The target is the flagellar motor switch protein FliG from Bacillaceae, possibly a single domain of it.

Target sequence: MKIFLCGSNQLSTFDRAEIKSFLHEYAHKHEIHILCYKTIESEVLRFFVENEHLASHLFIYTIQPLHTFTEEFQKVVSFLYEQGAYIRSFDHENAAIYRSIYVSFVKQIVEDMDLVICFYNGDKHTAIIPIDIAKEIQKDAIIYDLPGTQATKANETFEQKLRM

Starting nanobody: QVQLQESGGGLVQAGGSLRLSCAASGSIFSIFLMGWYRQAPGKEREQVAGIFSGGRTAYADSVKGRFTISRDNDTVYLQMNSLKPEDTAVYYCAAIARSSDDERSWRIYWGQGTQVTVSS

The predicted pose of the binder on its target:
């Protein structure tokens, strides 16, 4: 299956553990597609860095050109590409990414997907926008409930280095 | 082909309970996900609960703590407790699966739906 993963940007330790466990079970069976823009991408990228033999199952999308991202993000993405991951940039030149632009790129990705899964802890309704898009274009979509207990802002070194 | 057969819908008073069942049958190669959706009159169909092949579960916020999804082989159950009038809907079983007739294609299969009516 071609699966688009999205979700809450602010994850607790329990939320991160749940996403990691999901990927351990399913990533080797499916294509894992992520848009690296204020979602769960840091946790997904960490999983594939730690499980590099699965990298050929990972499909990475960016709205803006890769060179506009941090050096650490570029190093992580380049490493995963060398391990067999796929990278596609939409090369959007404008520094501002309005909701309408975000929605248009998500729609382009979701049109080619079999399933959308949103890992959601209730923090912001913008996290479920890809679910709304999937519904609009009649693609299958699931809200995956995260534990959400005692959300700690991600303060881990890896996630801090990946942030733009 | 995969067929889904639902049972257990009906009329219940607020605060009551119902248990829905859905049996998957036919030429099943693999099941990724089984679950329940619902559609109230004049509303969009919404996710209620899902269970993945590995046993992981997902729930809509509106049913957390009241509804429990479980699986026994190719049969899924939805235990619905503390029912409210807003739970009134047609409940659909769904499965994301591959048929033995086409092992390369993932498809969604739907039940016919079962009416759940919660009176105040």
């Amino acid at each position: 299956m071609k699966i688009f993963l999205c979700g809450s940007n602010q994850l607790s330790t329990f939320d991160r553990a749940e996403i990691k466990s999901f990927l351990h079970e399913y990533a080797h069976k499916h294509e894992i597609h992520i848009l690296c823009y204020k979602t769960i991408e840091s946790e997904v990228l960490r999983f594939f860095v730690e499980n590099e033999h699965l990298a050929s199952h990972l499909f990475i999308y960016t709205i803006q050109p890769l060179h506009t991202f941090t050096e650490e993000f570029q190093k992580v993405v380049s490493f995963l590409y060398e391990q067999g991951a796929y990278i596609r940039s939409f090369d959007h030149e404008n520094a501002a990414i309005y909701r309408s632009i975000y929605v248009s790129f998500v729609k382009q990705i979701v049109e080619d997907m079999d399933l959308v899964i949103c890992f959601y802890n209730g923090d912001k309704h913008t996290a479920i926008i890809p679910i709304d898009i999937a519904k609009e274009i009649q693609k299958d979509a699931i809200i995956y409930d995260l534990p959400g207990t005692q959300a700690t802002k991600a303060n881990e070194t890896f996630e801090q280095k990946l942030r733009m | 082909q995969v067929q889904l057969q639902e049972s257990g819908g009906g009329l219940v008073q607020a605060g009551g309970s119902l248990r829905l069942s859905c049996a998957a049958s036919g030429s099943i190669f693999s099941i990724f996900l089984m679950g329940w959706y619902r559609q109230a009159p004049g509303k969009e169909r919404e996710q209620v609960a899902g269970i993945f092949s590995g046993g992981r579960t997902a729930y809509a916020d509106s049913v957390k703590g009241r509804f429990t999804i479980s699986r026994d082989n190719d049969t899924v159950y939805l235990q619905m407790n503390s029912l409210k009038p807003e739970d009134t809907a047609v409940y659909y079983c769904a499965a994301i699966a591959r048929s033995s007739d086409d092992e390369r294609s993932w498809r969604i299969y739907w039940g016919q739906g079962t009416q759940v009516t919660v009176s105040s």

All structures and binding outcomes here are computed predictions, with no affinity measurements behind them.

Trial 1 changes the binder's alanine 58 to tyrosine (numbering runs sequentially along each chain). This CDR2 alanine only grazes target Ile143, Tyr144 and Asp145. Predicted binding is improved, and the replacement is kept. Tyr58 rests against target Ile142 and Tyr144, and the backbone of binder Tyr59 gains a hydrogen bond to target Asp145, although framework Gln47 loses its packing against Ile142. The ring probably fills space that alanine leaves empty.

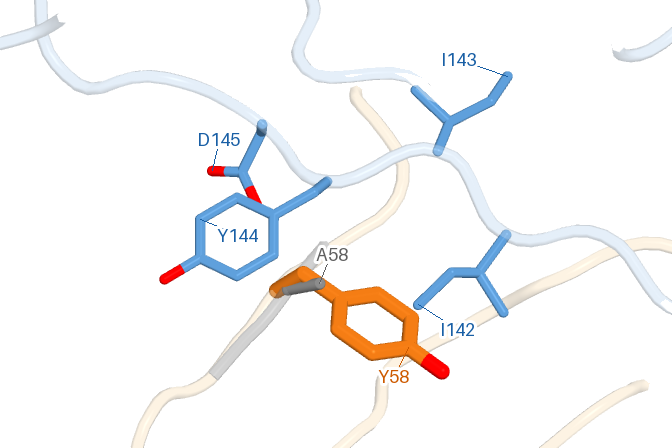
Alanine 58 to tyrosine, with the old side chain in gray, the new one in orange, and target Ile142, Ile143, Tyr144 and Asp145 in blue. The close-ups each come from a single predicted structure, whose polar contacts are dashed; the discussion ignores those that don't recur across predictions.

Trial 2 changes phenylalanine 32 to methionine in CDR1, where the ring lies against target Met1, Tyr26, His30 and Leu115. Relative to the best design so far, predicted binding is greatly reduced. No reliable pose emerges, which suggests that a flexible hydrophobic chain cannot stand in for the flat ring.

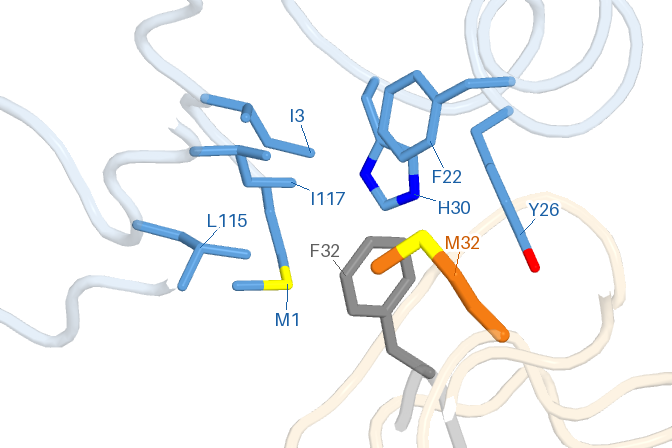
Phenylalanine 32 to methionine, with target Met1, Tyr26, His30 and Leu115.

Trial 3 changes phenylalanine 32 to leucine, among the same target neighbours. The replacement is predicted to be severely damaging, and the binder's placement is uncertain. Leucine is nonpolar but shorter and branched, and may fail to span the patch.

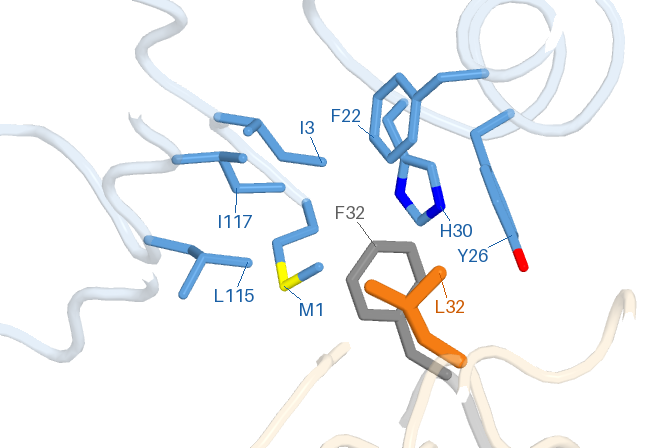
Phenylalanine 32 to leucine, with target Met1, Tyr26, His30 and Leu115.

In trial 4, the replacement is tryptophan 106 to tyrosine, at a CDR3 position that covers target Met1 and His30. Predicted binding is sharply reduced. There is no dependable pose to inspect, but the smaller ring plausibly offers those residues too little surface.

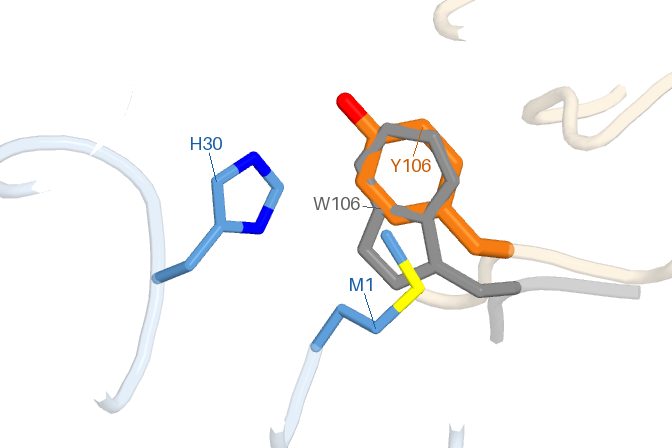
Tryptophan 106 to tyrosine, laid onto the earlier design's pose beside target Met1 and His30.

Trial 5 changes the binder's tyrosine 58 to serine, removing the ring that meets target Ile142 and Tyr144. This is predicted to be highly damaging, and no convincing complex forms. Lost packing is a likely cause. Since alanine also lacks a ring and trails tyrosine by less, serine's polarity may add to the cost.

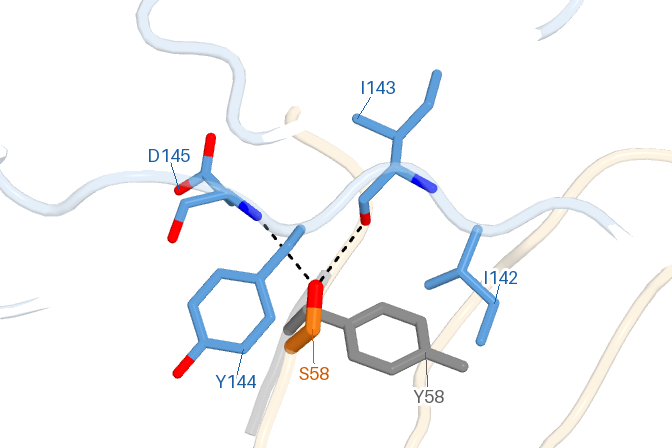
Tyrosine 58 to serine, with target Ile142, Ile143, Tyr144 and Asp145.

Trial 6 changes glycine 54 to phenylalanine in CDR2. In the best design so far, the glycine backbone hydrogen bonds to target Glu25 and Tyr26. Predicted binding is greatly reduced, with no trustworthy pose. The loop may approach the target helix too closely to admit a ring, or may need a backbone shape that glycine adopts easily.

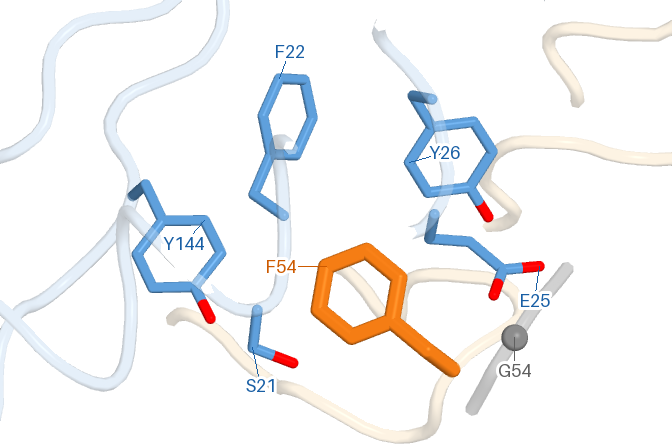
Glycine 54 to phenylalanine, with target Phe22, Glu25 and Tyr26.

Trial 7 changes the binder's phenylalanine 32 to histidine, at the contact with target Met1, Tyr26, His30 and Leu115. The effect is predicted to be very damaging, and the pose is unresolved. An aromatic ring alone seems insufficient when it is smaller and more polar.

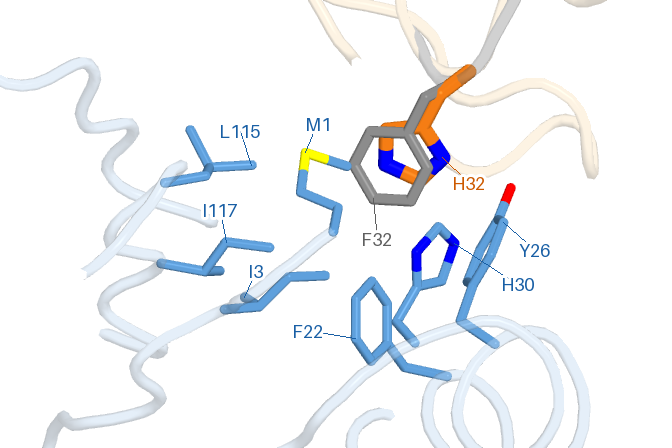
Phenylalanine 32 to histidine, laid onto the earlier design's pose near target Met1, Tyr26, His30 and Leu115.

Trial 8, phenylalanine 32 to tyrosine, adds a hydroxyl to the ring in that same patch. Predicted binding is much reduced, and the binder cannot be placed with confidence. The hydroxyl may crowd its neighbours or be buried without a hydrogen bond partner.

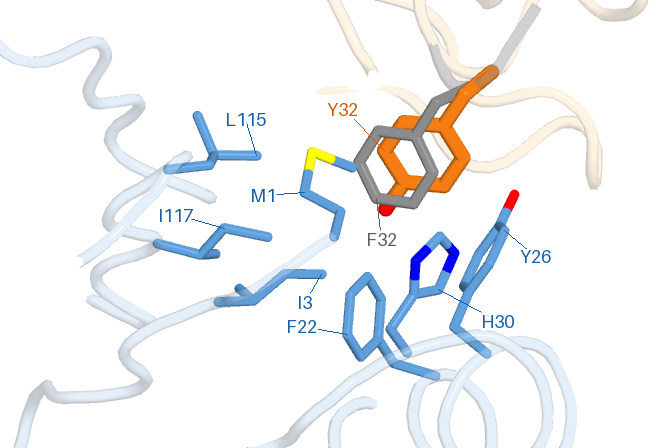
Phenylalanine 32 to tyrosine, laid onto the earlier design's pose near target Met1, Tyr26, His30 and Leu115.

Trial 9 changes phenylalanine 32 to glutamine, offering those target residues an amide. It is predicted to be severely damaging and yields no reliable pose. Glutamine gives up both ring shape and hydrophobicity, which the other replacements here suggest are needed together.

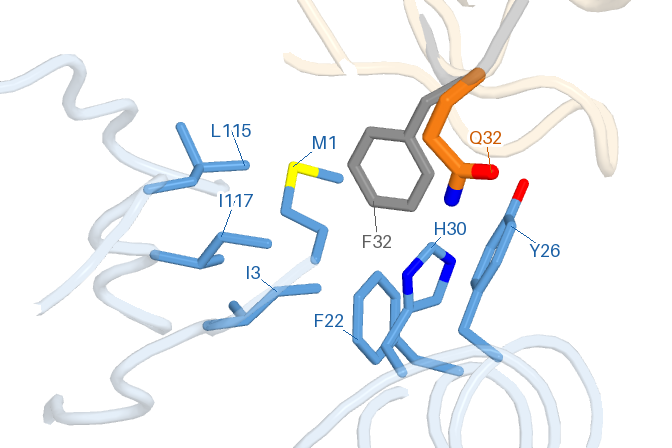
Phenylalanine 32 to glutamine, laid onto the earlier design's pose near target Met1, Tyr26, His30 and Leu115.

Trial 10 changes phenylalanine 52 to tryptophan. This CDR2 ring bridges the target's helical Phe22 and Tyr26 and its strand residues Ile117, Ile142 and Tyr144. Predicted binding is greatly reduced, leaving the pose uncertain. The hydrophobic space between helix and strands is probably too tight for an indole.

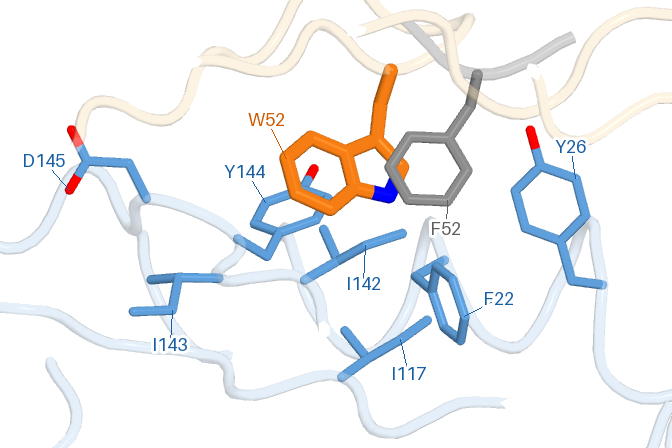
Phenylalanine 52 to tryptophan, with target Phe22, Tyr26, Ile117, Ile142 and Tyr144.

Trial 11 changes phenylalanine 52 to tyrosine within the same cluster of target side chains. This is predicted to be highly damaging, with no credible complex. Stripping water from a hydroxyl is costly, and these largely nonpolar surroundings may offer nothing in return.

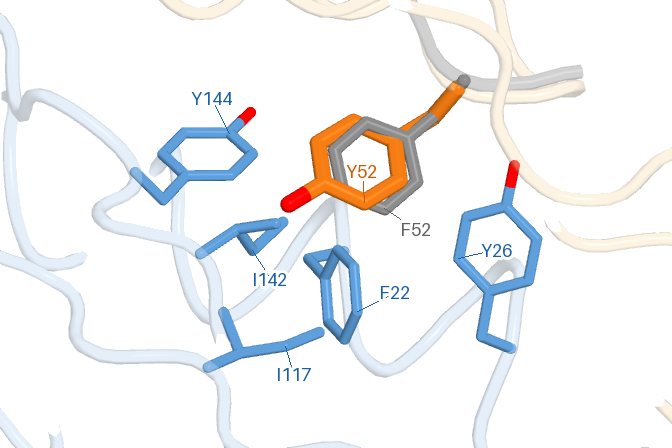
Phenylalanine 52 to tyrosine, laid onto the earlier design's pose among target Phe22, Tyr26, Ile117, Ile142 and Tyr144.

Trial 12 changes glycine 54 to tyrosine, where the binder's backbone bonds to target Glu25 and Tyr26. Predicted binding is sharply reduced, and no clear pose results. As with phenylalanine, bulk or lost backbone freedom could be responsible.

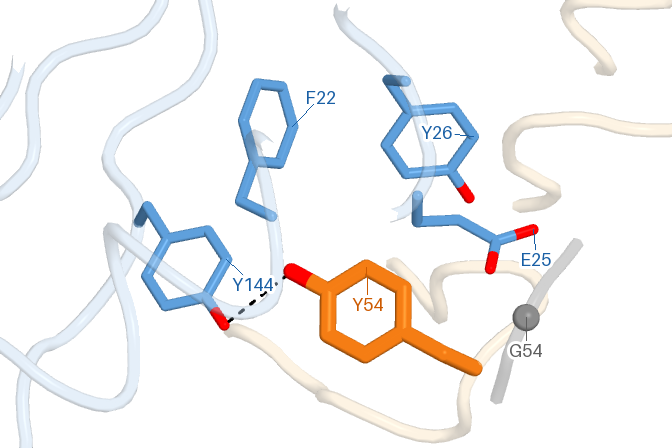
Glycine 54 to tyrosine, with target Phe22, Glu25, Tyr26 and Tyr144.

Trial 13 changes isoleucine 96 to leucine in CDR3, at a contact with target Met1 and Leu115. The replacement is predicted to be strongly advantageous and is carried forward with Tyr58. Leu96 touches the same residues, while binder Trp106 trades its packing against target His30 for Asp114. These contacts do not explain so large a gain, though moving the side chain's branch point may ease the fit.

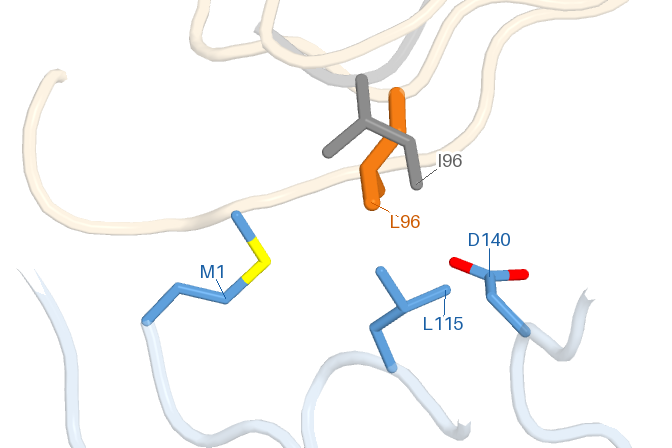
Isoleucine 96 to leucine, with target Met1, Leu115 and Asp140.

Trial 14 changes phenylalanine 52 to tyrosine in the binder that now carries Leu96. The original ring still contacts target Phe22, Tyr26, Ile117, Ile142 and Tyr144. Against the best design so far, predicted binding is greatly reduced, again without a dependable pose. The hydroxyl appears to be a local problem that Leu96 cannot offset.

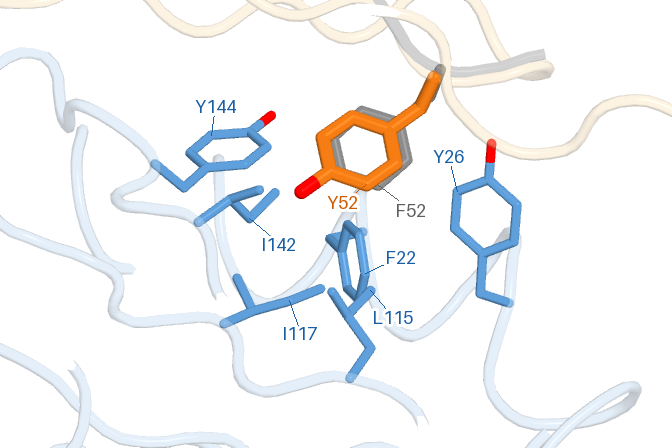
Phenylalanine 52 to tyrosine, laid onto the earlier design's pose among target Phe22, Tyr26, Leu115, Ile117, Ile142 and Tyr144.

Trial 15 changes arginine 56 to histidine in CDR2. The arginine forms salt bridges with target Glu18 and Glu25, hydrogen bonds to the backbone and side chain of Ser21, and lies against Ser21 and Phe22. Predicted binding is improved, so His56 is kept. It gives up the salt bridges but retains the other contacts, adding a hydrogen bond to target Tyr26 and packing against Glu25, Tyr26 and Tyr144. Binder Phe32 also reaches target Ile3. A compact, well-seated ring may be worth more here than salt bridges made by a long, flexible chain in competition with water.

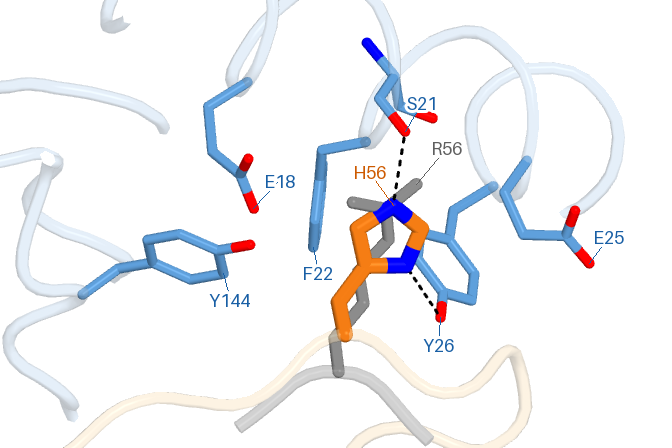
Arginine 56 to histidine, with target Glu18, Ser21, Phe22, Glu25, Tyr26 and Tyr144.

Trial 16 changes leucine 33 to arginine, at a CDR1 position resting on target Ile142. This is predicted to be severely damaging, and the binder finds no reliable placement. A long, charged side chain is probably a poor match for this nonpolar contact.

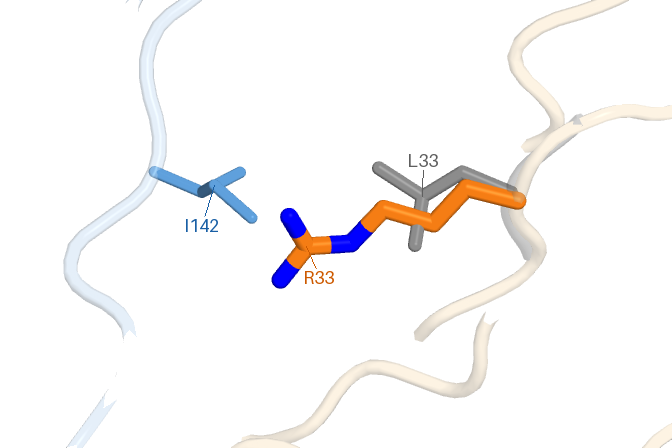
Leucine 33 to arginine, laid onto the earlier design's pose beside target Ile142.

Trial 17 changes the binder's tyrosine 58 to serine with Leu96 and His56 present. The tyrosine still lies against target Ile142 and Tyr144. Predicted binding is greatly reduced, so Tyr58 stays. This time there is a pose to inspect: Ser58 only skims target Ile142 through Asp145, and binder His56 loses its packing against target Ser21. This supports the inference that the ring is needed to reach the strand.

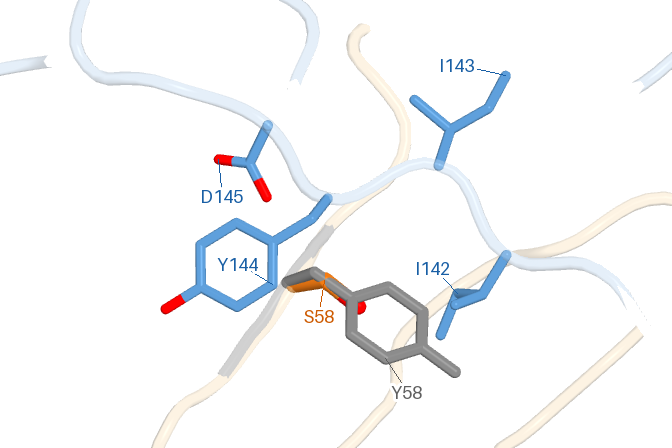
Tyrosine 58 to serine, with target Ile142, Ile143, Tyr144 and Asp145.

The best design overall comes from trial 15 and combines alanine 58 to tyrosine, isoleucine 96 to leucine and arginine 56 to histidine. Its predicted binding is greatly improved over the start, and its interface is modelled with confidence.

Final nanobody: QVQLQESGGGLVQAGGSLRLSCAASGSIFSIFLMGWYRQAPGKEREQVAGIFSGGHTYYADSVKGRFTISRDNDTVYLQMNSLKPEDTAVYYCAALARSSDDERSWRIYWGQGTQVTVSS

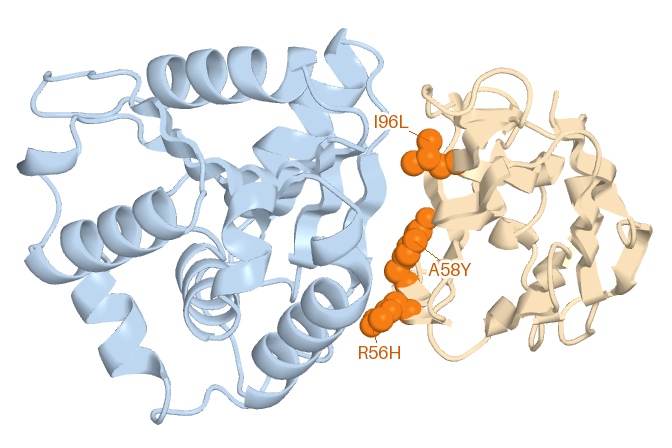
The whole final complex, with the target in pale blue, the binder in pale orange, and His56, Tyr58 and Leu96 as orange spheres.

The predictions favor a binder with closely fitted hydrophobic side chains across this target's helix and strands. Phenylalanine is preferred at binder position 32, against target Met1, Ile3, Tyr26, His30 and Leu115, and at position 52, against target Phe22, Tyr26, Ile117, Ile142 and Tyr144. Along the helix, they favor glycine at binder position 54 and a compact, hydrogen-bonding histidine at 56. Along the strand, they favor leucine at 33 and a tyrosine ring at 58, both meeting target Ile142. Around target Met1, leucine is preferred to isoleucine at binder position 96, and tryptophan to tyrosine at 106, where the indole again touches target His30 in the final model.

Binder Gln47 also contacts target Ile143, binder Tyr59 and Lys64 bond to target Asp145, and binder Ile108 lies against target Asp140, but no replacement tests their importance. The predictions argue against added hydroxyls or altered shapes at binder positions 32 and 52, bulky rings at 54, arginine at 33 and small side chains at 58. Even conservative replacements can shift predicted binding greatly in either direction, so each is worth checking on its own.